# A nanobody against a carrier domain: reading the interface mutation by mutation

The starting design is a 118-residue nanobody that sits across a helix and the nearby loops of a carrier domain-containing protein from Actinomycetes.

Target: MGEDEAVALVTTLICRFRKVEASQVPPDADLADTLGFDSLDAAEILAAVHKETGREVEVCSMADLSTVAGIARHLVAAGAGS

Starting nanobody: QVQLQESGGGLVQPGGSLRLSCAASGSIGRIYIMGWYRQVPGKERELVATIDRDGTPDFADSARGRFTISRGNAKNTVYLQMNNLKPEDTAVYYCWSLAYDGELTVTWGQGTQVTVSS

Backbone model:
């Protein structure tokens, strides 16, 4: 899975979760600032990503999950497996 | 999967203190985050505090300075110490966790009532 595909998946899940349009979820925008995301929202998105992909995304810090691009990078790394 | 049980709620006067506990049991696996949210009936839930795997806490503005969060020695229990309680703190308090044991899931407790009234 490439980074662009990962960004698209994460964006899609957030849009479904929050009932918002993709234009409201820029990949580099801080999710707390733009959508009012808190740590619980980020955790729920991670659980949804795992359910969709089967990939274990290890979480060491919630700071890693502040943007769509950040979550997408962790998803790509989890899938690298090689 | 992990199961969560809250305790420590009750009735307290304004300015008082309570300590909430949340015990994780069942198929626990690796717990990445534990935290608390609260809900007044008919309103949206409000995040109160979280503590990550390294023990680093975070707080909502309404709780910062008055509440502390910690993990027990076995790290399967989290505590919320609430000081200088106000009537606005009246709510059902829920523990939640993000954990992995073959599946990454968010789990919620059943809630414990906190009432702050004279």
């Amino acid at each position: 899975m490439g980074e662009d595909e990962a960004v698209a998946l994460v964006t899609t899940l957030i849009c479904r979760f929050r009932k918002v349009e993709a234009s409201q979820v820029p990949p580099d925008a801080d999710l707390a600032d733009t959508l009012g995301f808190d740590s619980l929202d980020a955790a729920e998105i991670l659980a949804a990503v795992h359910k969709e992909t089967g990939r274990e995304v290890e979480v060491c810090s919630m700071a890693d999950l502040s943007t769509v691009a950040g979550i997408a990078r962790h998803l790509v790394a989890a899938g690298a497996g090689s | 999967q992990v199961q969560l049980q809250e305790s420590g709620g009750g009735l307290v006067q304004p300015g008082g203190s309570l300590r909430l506990s949340c015990a994780a049991s069942g198929s626990i696996g690796r717990i990445y985050i534990m935290g608390w949210y609260r809900q007044v009936p008919g309103k949206e839930r409000e995040l109160v505090a979280t503590i990550d795997r390294d023990g680093t806490p975070d707080f909502a503005d309404s709780a910062r300075g008055r509440f502390t969060i910690s993990r027990g020695n076995a790290k399967n229990t989290v505590y919320l110490q609430m000081n200088n309680l106000k009537p606005e703190d009246t709510a059902v308090y829920y523990c939640w966790s993000l954990a992995y044991d073959g599946e990454l899931t968010v789990t919620w407790g059943q809630g414990t009532q906190v009432t702050v009234s004279s």

Numbering runs sequentially along each chain, not by an antibody scheme. The binder's CDR3 residues W96, L98, L104 and V106 cover the target helix from S39 to H50, while framework residues Y37, R45 and L47 gather around its beginning. Binder Y32, I33, R53 and Y100 face the target's stretch from E56 to M62.

All structures and outcomes here come from computation, not from measurements of binding.

## Y to I at position 100

This CDR3 mutation is computed to be unfavorable. The tyrosine lies against target E56, and with isoleucine the complex has no reliable placement. A branched hydrocarbon may be a poor neighbor for that carboxylate.

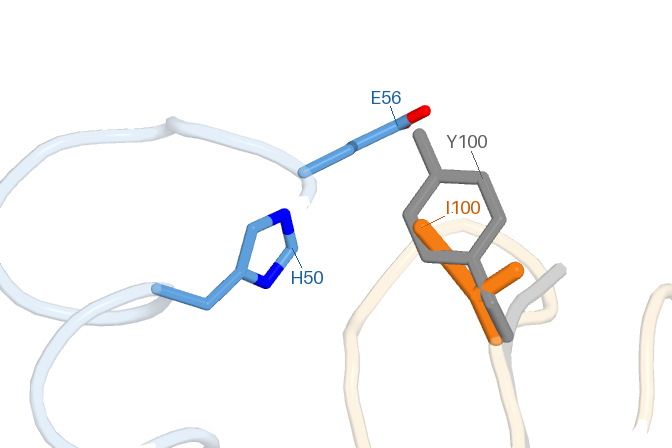
Y to I at position 100 near target H50 and E56, with the old side chain gray, the new one orange and target residues blue. Here and below, any dashes link polar atoms that lie close in one sampled model; a bond that most other predictions lack is treated as absent in the text.

## R to D at position 30

Predicted affinity is lower with aspartate here in CDR1. The arginine only grazes target E58, yet the mutant's binding mode is uncertain. Reversing the charge beside an acidic loop plausibly introduces repulsion.

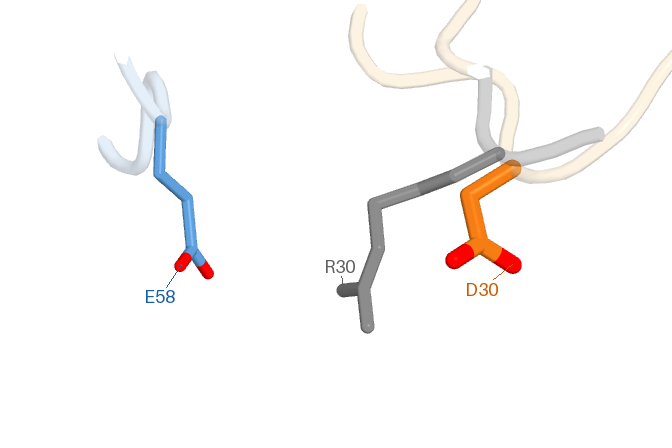
R to D at position 30 near target E58, with the mutant laid onto the earlier pose.

## L to I at position 104

This CDR3 swap is predicted to be deleterious. Leucine rests on target L46, A47 and H50, whereas its isomer yields no dependable pose. The helix surface probably cares about shape as well as hydrophobicity.

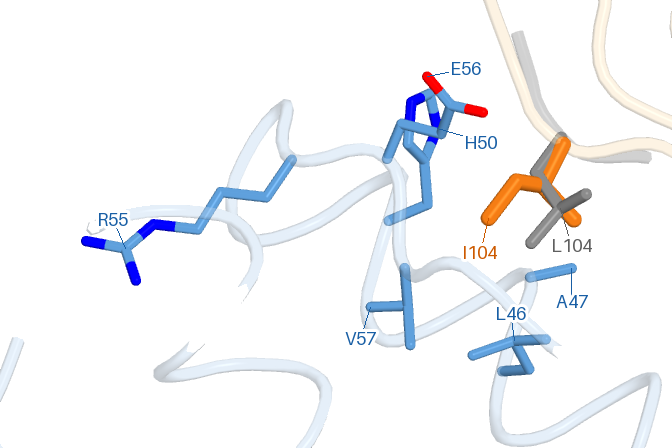
L to I at position 104, with target L46, A47 and H50.

## I to V at position 33

Trimming this CDR1 side chain is computed to be favorable, and the mutant becomes the current lead. Both residues touch target M62, so the contacts do not explain the gain.

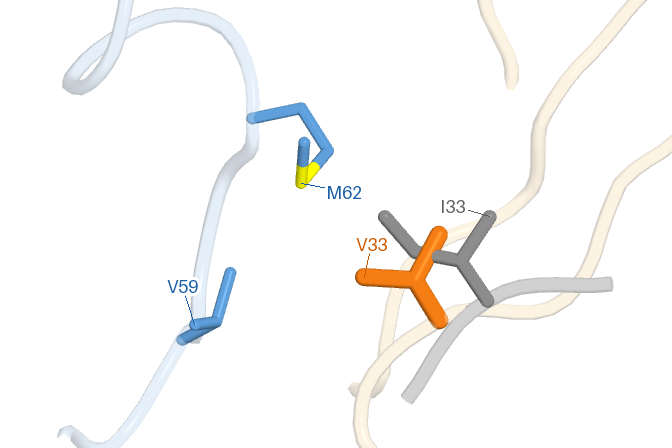
I to V at position 33, with target V59 and M62.

## D to W at position 52

Tryptophan at this CDR2 position is predicted to be neutral and is not kept. Aspartate skims target C60, S61 and M62; the indole lies against all of them, reaches L65 and hydrogen-bonds to S39. Binder T50 also engages S39, and D54 bonds to the C60 backbone. Losses may offset this, as binder Y32, V33 and R45 leave target V59, M62 and L40, respectively.

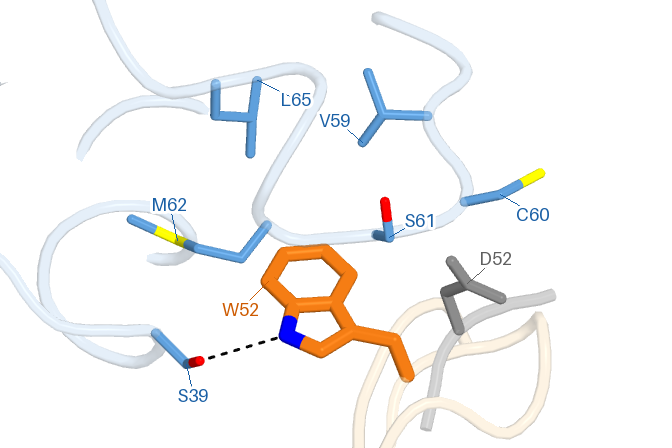
D to W at position 52, with target S39, C60, S61, M62 and L65.

## E to G at position 103

Predicted affinity is far lower with glycine. The glutamate merely brushes target H50, but without it the complex cannot be placed with confidence. So light a contact hardly accounts for this; glycine may loosen CDR3 beside L104.

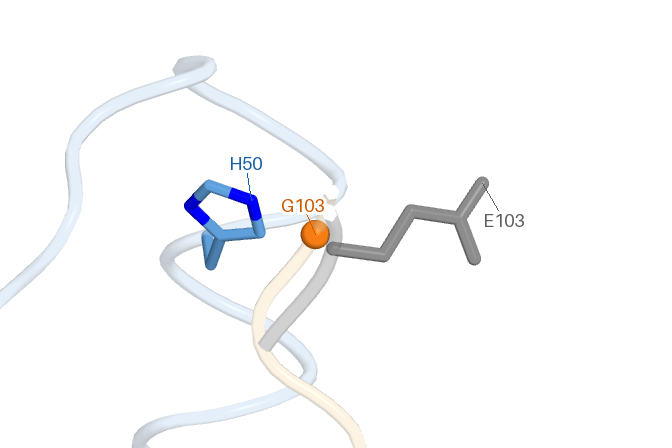
E to G at position 103, with target H50.

## D to E at position 58

Predicted affinity is essentially unchanged, and the current lead stands. The CDR2 aspartate has no consistent partner, while the longer glutamate reaches target S39. That hydrogen bond alone brings no evident benefit.

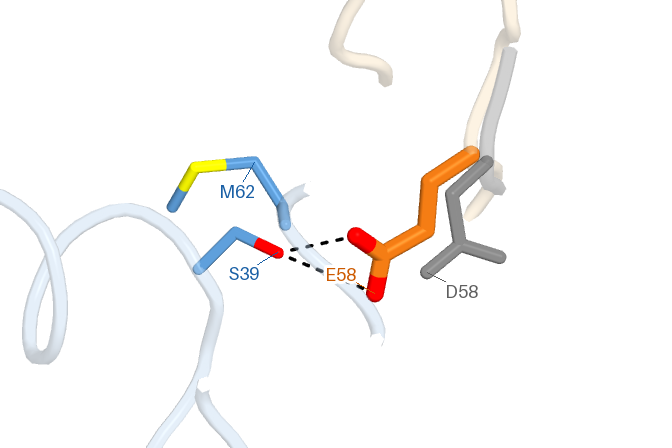
D to E at position 58, with target S39 and M62.

## D to W at position 52, D to E at position 58, W to M at position 96

The combination is computed to be strongly favorable and becomes the current lead. W52 again bonds to target S39 and covers C60 to M62 and L65, now adding A42. Binder E58 meets target D38 and bonds to both the side chain and backbone of S39. In CDR3, W96 had covered target S39, L40 and A43; methionine keeps only L40.

Elsewhere, binder Y37 bonds to target D38 and R30 pairs with target E58, while V33 leaves M62 and R45 leaves L40 and D41. The mutations at 52 and 58 were each neutral alone, so perhaps the slimmer methionine lets them settle around S39. It is never tried separately, however, and the credit belongs to the set.

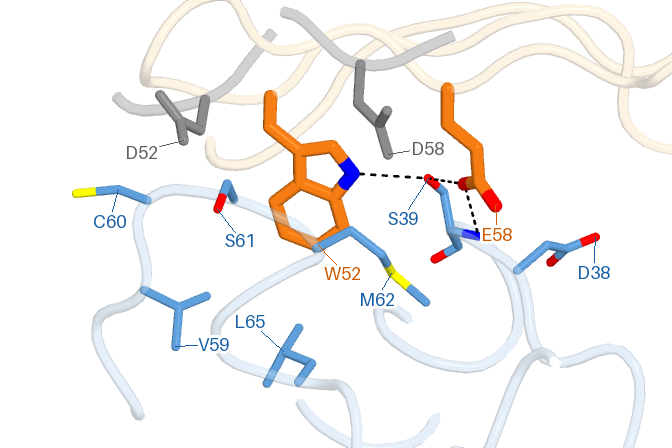
D to W at position 52 and D to E at position 58, with target D38, S39 and C60 to M62.

## L to I at position 98

Predicted affinity falls sharply. Leucine spans target A43 and L46, whereas isoleucine trades L46 for S39. Binder W52, M96 and L104 also lose A42, L40 and H50, respectively, although R53 gains a salt bridge to target E58. Branching next to the backbone seems to disturb the fit along the helix.

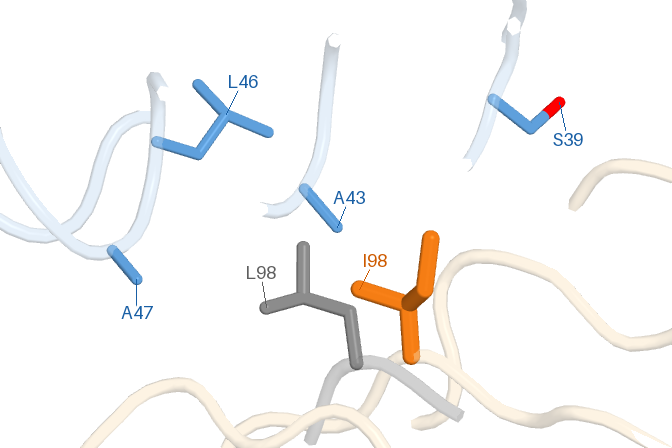
L to I at position 98, with target S39, A43 and L46.

## R to L at position 30, Y to T at position 32, E to D at position 103

Together these are predicted to be highly deleterious. In the current lead, R30 forms salt bridges with target E56 and E58, Y32 bonds to E56 and lies along E58 and V59, and E103 grazes H50. The mutant has no trustworthy pose. Stripping CDR1 of its grip on the acidic loop is a plausible cause, though no mutation is isolated.

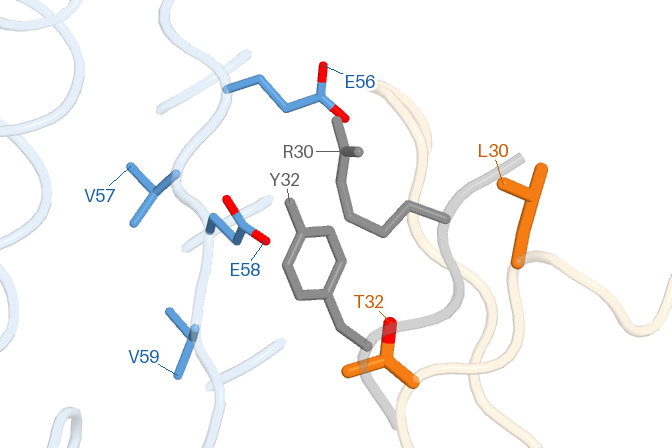
R to L at position 30 and Y to T at position 32, with target E56 to V59.

## R to H at position 30, R to G at position 53, L to G at position 98

This mutant is computed to be very unfavorable. Histidine makes neither of R30's salt bridges, and G98 gives up target A43 and L46. Binder Y32 shifts from target E56 and E58 toward L46. G53 preserves the backbone hydrogen bond to target C60, so suspicion falls mainly on the other two mutations.

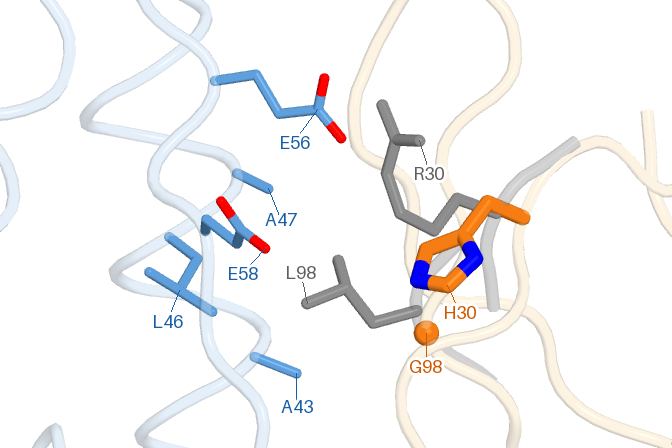
R to H at position 30 and L to G at position 98, with target A43, L46, E56 and E58.

## D to H at position 54

With histidine in this CDR2 position, predicted affinity is lower. It still touches target C60, but the backbone hydrogen bonds from binder 53 and 54 to that residue give way to one from G55. Binder Y32 and L47 lose target E58 and D38, while W52 gains L46 and V59. The slipped backbone pairing may be the cost.

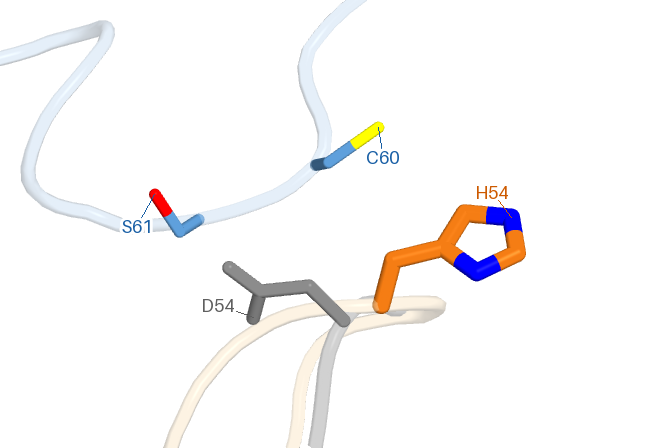
D to H at position 54, with target C60 and S61.

## W to D at position 52, L to F at position 98, E to R at position 103

Predicted affinity is much lower for this trio. Aspartate touches target S61 and bonds to the M62 backbone, but abandons S39, A42, C60 and L65. F98 retains leucine's partners, and R103 is as marginal at target H50 as glutamate was. Binder M96 loses L40, and V106 slides there from A43 and E44. Removing the indole likely contributes, though the other mutations may too.

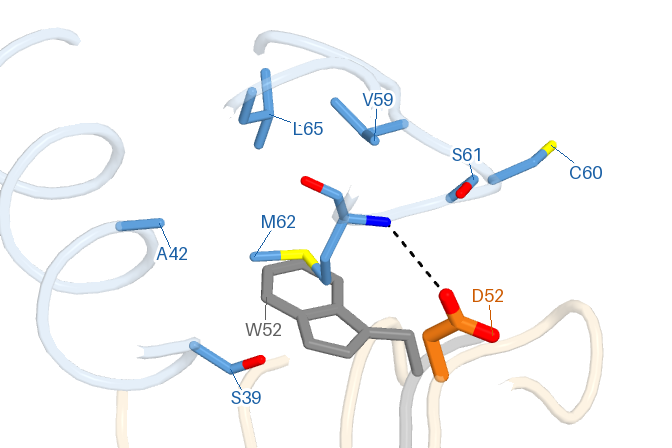
W to D at position 52, with target S39, A42, C60 to M62 and L65.

## D to E at position 54, L to G at position 98, E to Y at position 103

These mutations are jointly predicted to be severely deleterious. They alter residues that meet target C60, the A43/L46 patch and, lightly, H50. No convincing pose emerges, so blame cannot be divided, although glycine at 98 again removes a hydrophobic side chain facing the helix.

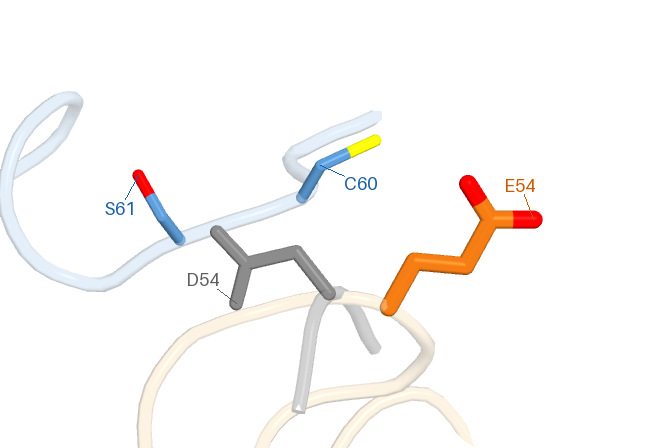
D to E at position 54, with target C60 and S61.

## G to S at position 29, R to E at position 53, Y to S at position 100

The set is computed to be favorable and becomes the current lead. Position 29 has no persistent contact before or after. E53 keeps the backbone bond to target C60 and also nestles against it. Y100 had leaned on target H50 and E56; serine hydrogen-bonds to E56 instead. Binder R30 loses its salt bridge to E56, and L47 leaves D38. The new contacts may outweigh these losses, but no single mutation can be credited.

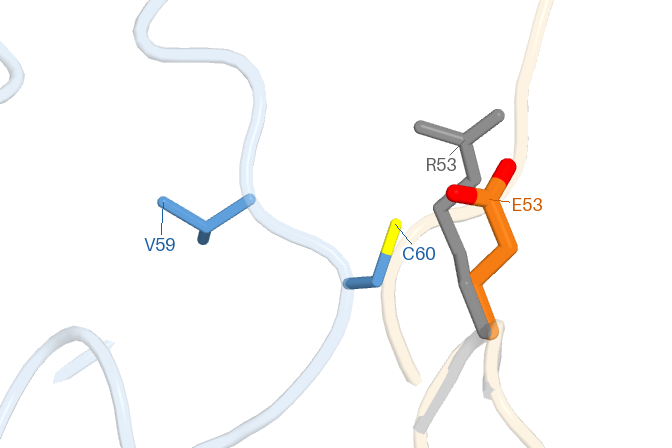
R to E at position 53, with target V59 and C60.

## D to Y at position 54

Tyrosine is predicted to be neutral, so aspartate stays. The contact with target S61 goes, but C60 remains engaged, backbone hydrogen bond included. Set beside the histidine mutant, this suggests that backbone pairing matters more here than side-chain size.

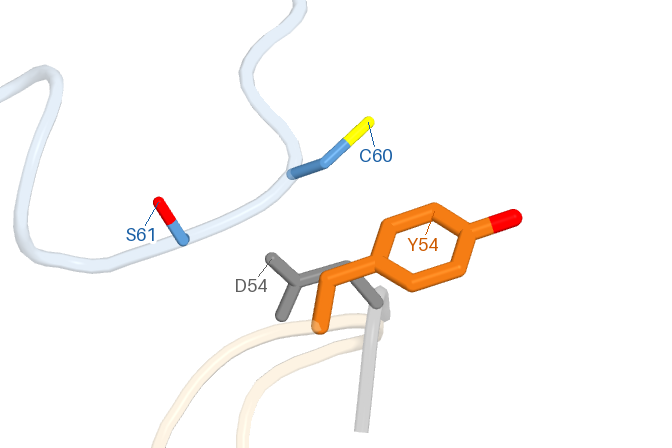
D to Y at position 54, with target C60 and S61.

## Y to F at position 32, S to I at position 100, E to Q at position 103

Predicted affinity drops, and the current lead is retained. F32 and I100 both touch target E56, but neither can hydrogen-bond to it as the hydroxyls did. F32 also loses target E58, while Q103 still only brushes H50. Leaving the E56 carboxylate among nonpolar groups is a reasonable explanation, though the mutations are not separated.

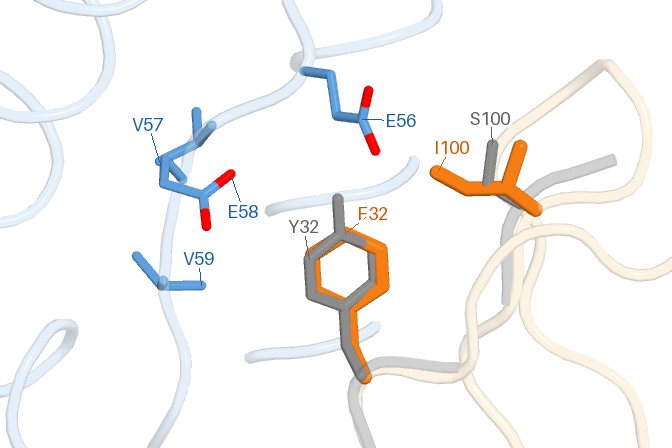
Y to F at position 32 and S to I at position 100, with target E56 to V59.

## The final design and what the target wants

The best design carries S29, V33, W52, E53, E58, M96 and S100. Its interface is modelled with confidence, and its predicted affinity is far higher than at the start.

Final nanobody: QVQLQESGGGLVQPGGSLRLSCAASGSISRIYVMGWYRQVPGKERELVATIWEDGTPEFADSARGRFTISRGNAKNTVYLQMNNLKPEDTAVYYCMSLASDGELTVTWGQGTQVTVSS

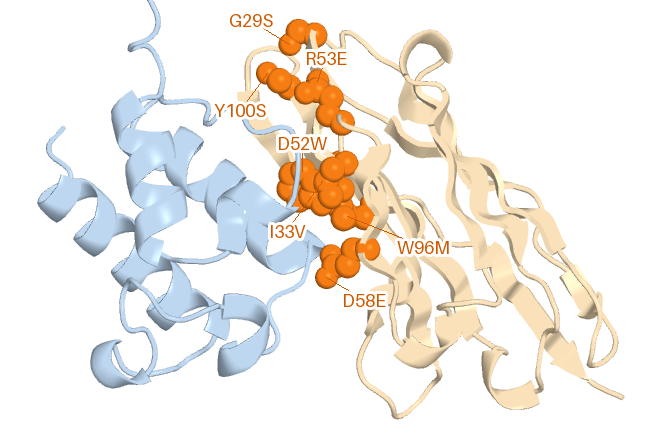
The final complex, target pale blue and binder pale orange, with side chains that differ from the start as orange spheres.

Along the target helix, the predictions favor well-fitted hydrophobic side chains: leucine at binder 98 and 104 over A43 to H50, with V106 alongside and M96 and W108 on L40. Around target D38 and S39, they favor hydrogen bonding from binder Y37, T50, W52 and E58, with the indole extending to M62 and L65. W52, E58 and M96 earn their place as a group.

Target C60 appears to want backbone partners at binder 53 and 54, with some freedom in the side chains. The acidic loop is best served in these models by R30 against target E58 and by hydroxyls at binder 32 and 100 against E56.

The predictions argue against isoleucine at 98, 100 or 104, aspartate at 30, histidine at 54 and glycine at 103. Glutamate is the safest choice at 103 despite its faint contact, since every mutant replacing it is computed to be unfavorable, although most carry other mutations too.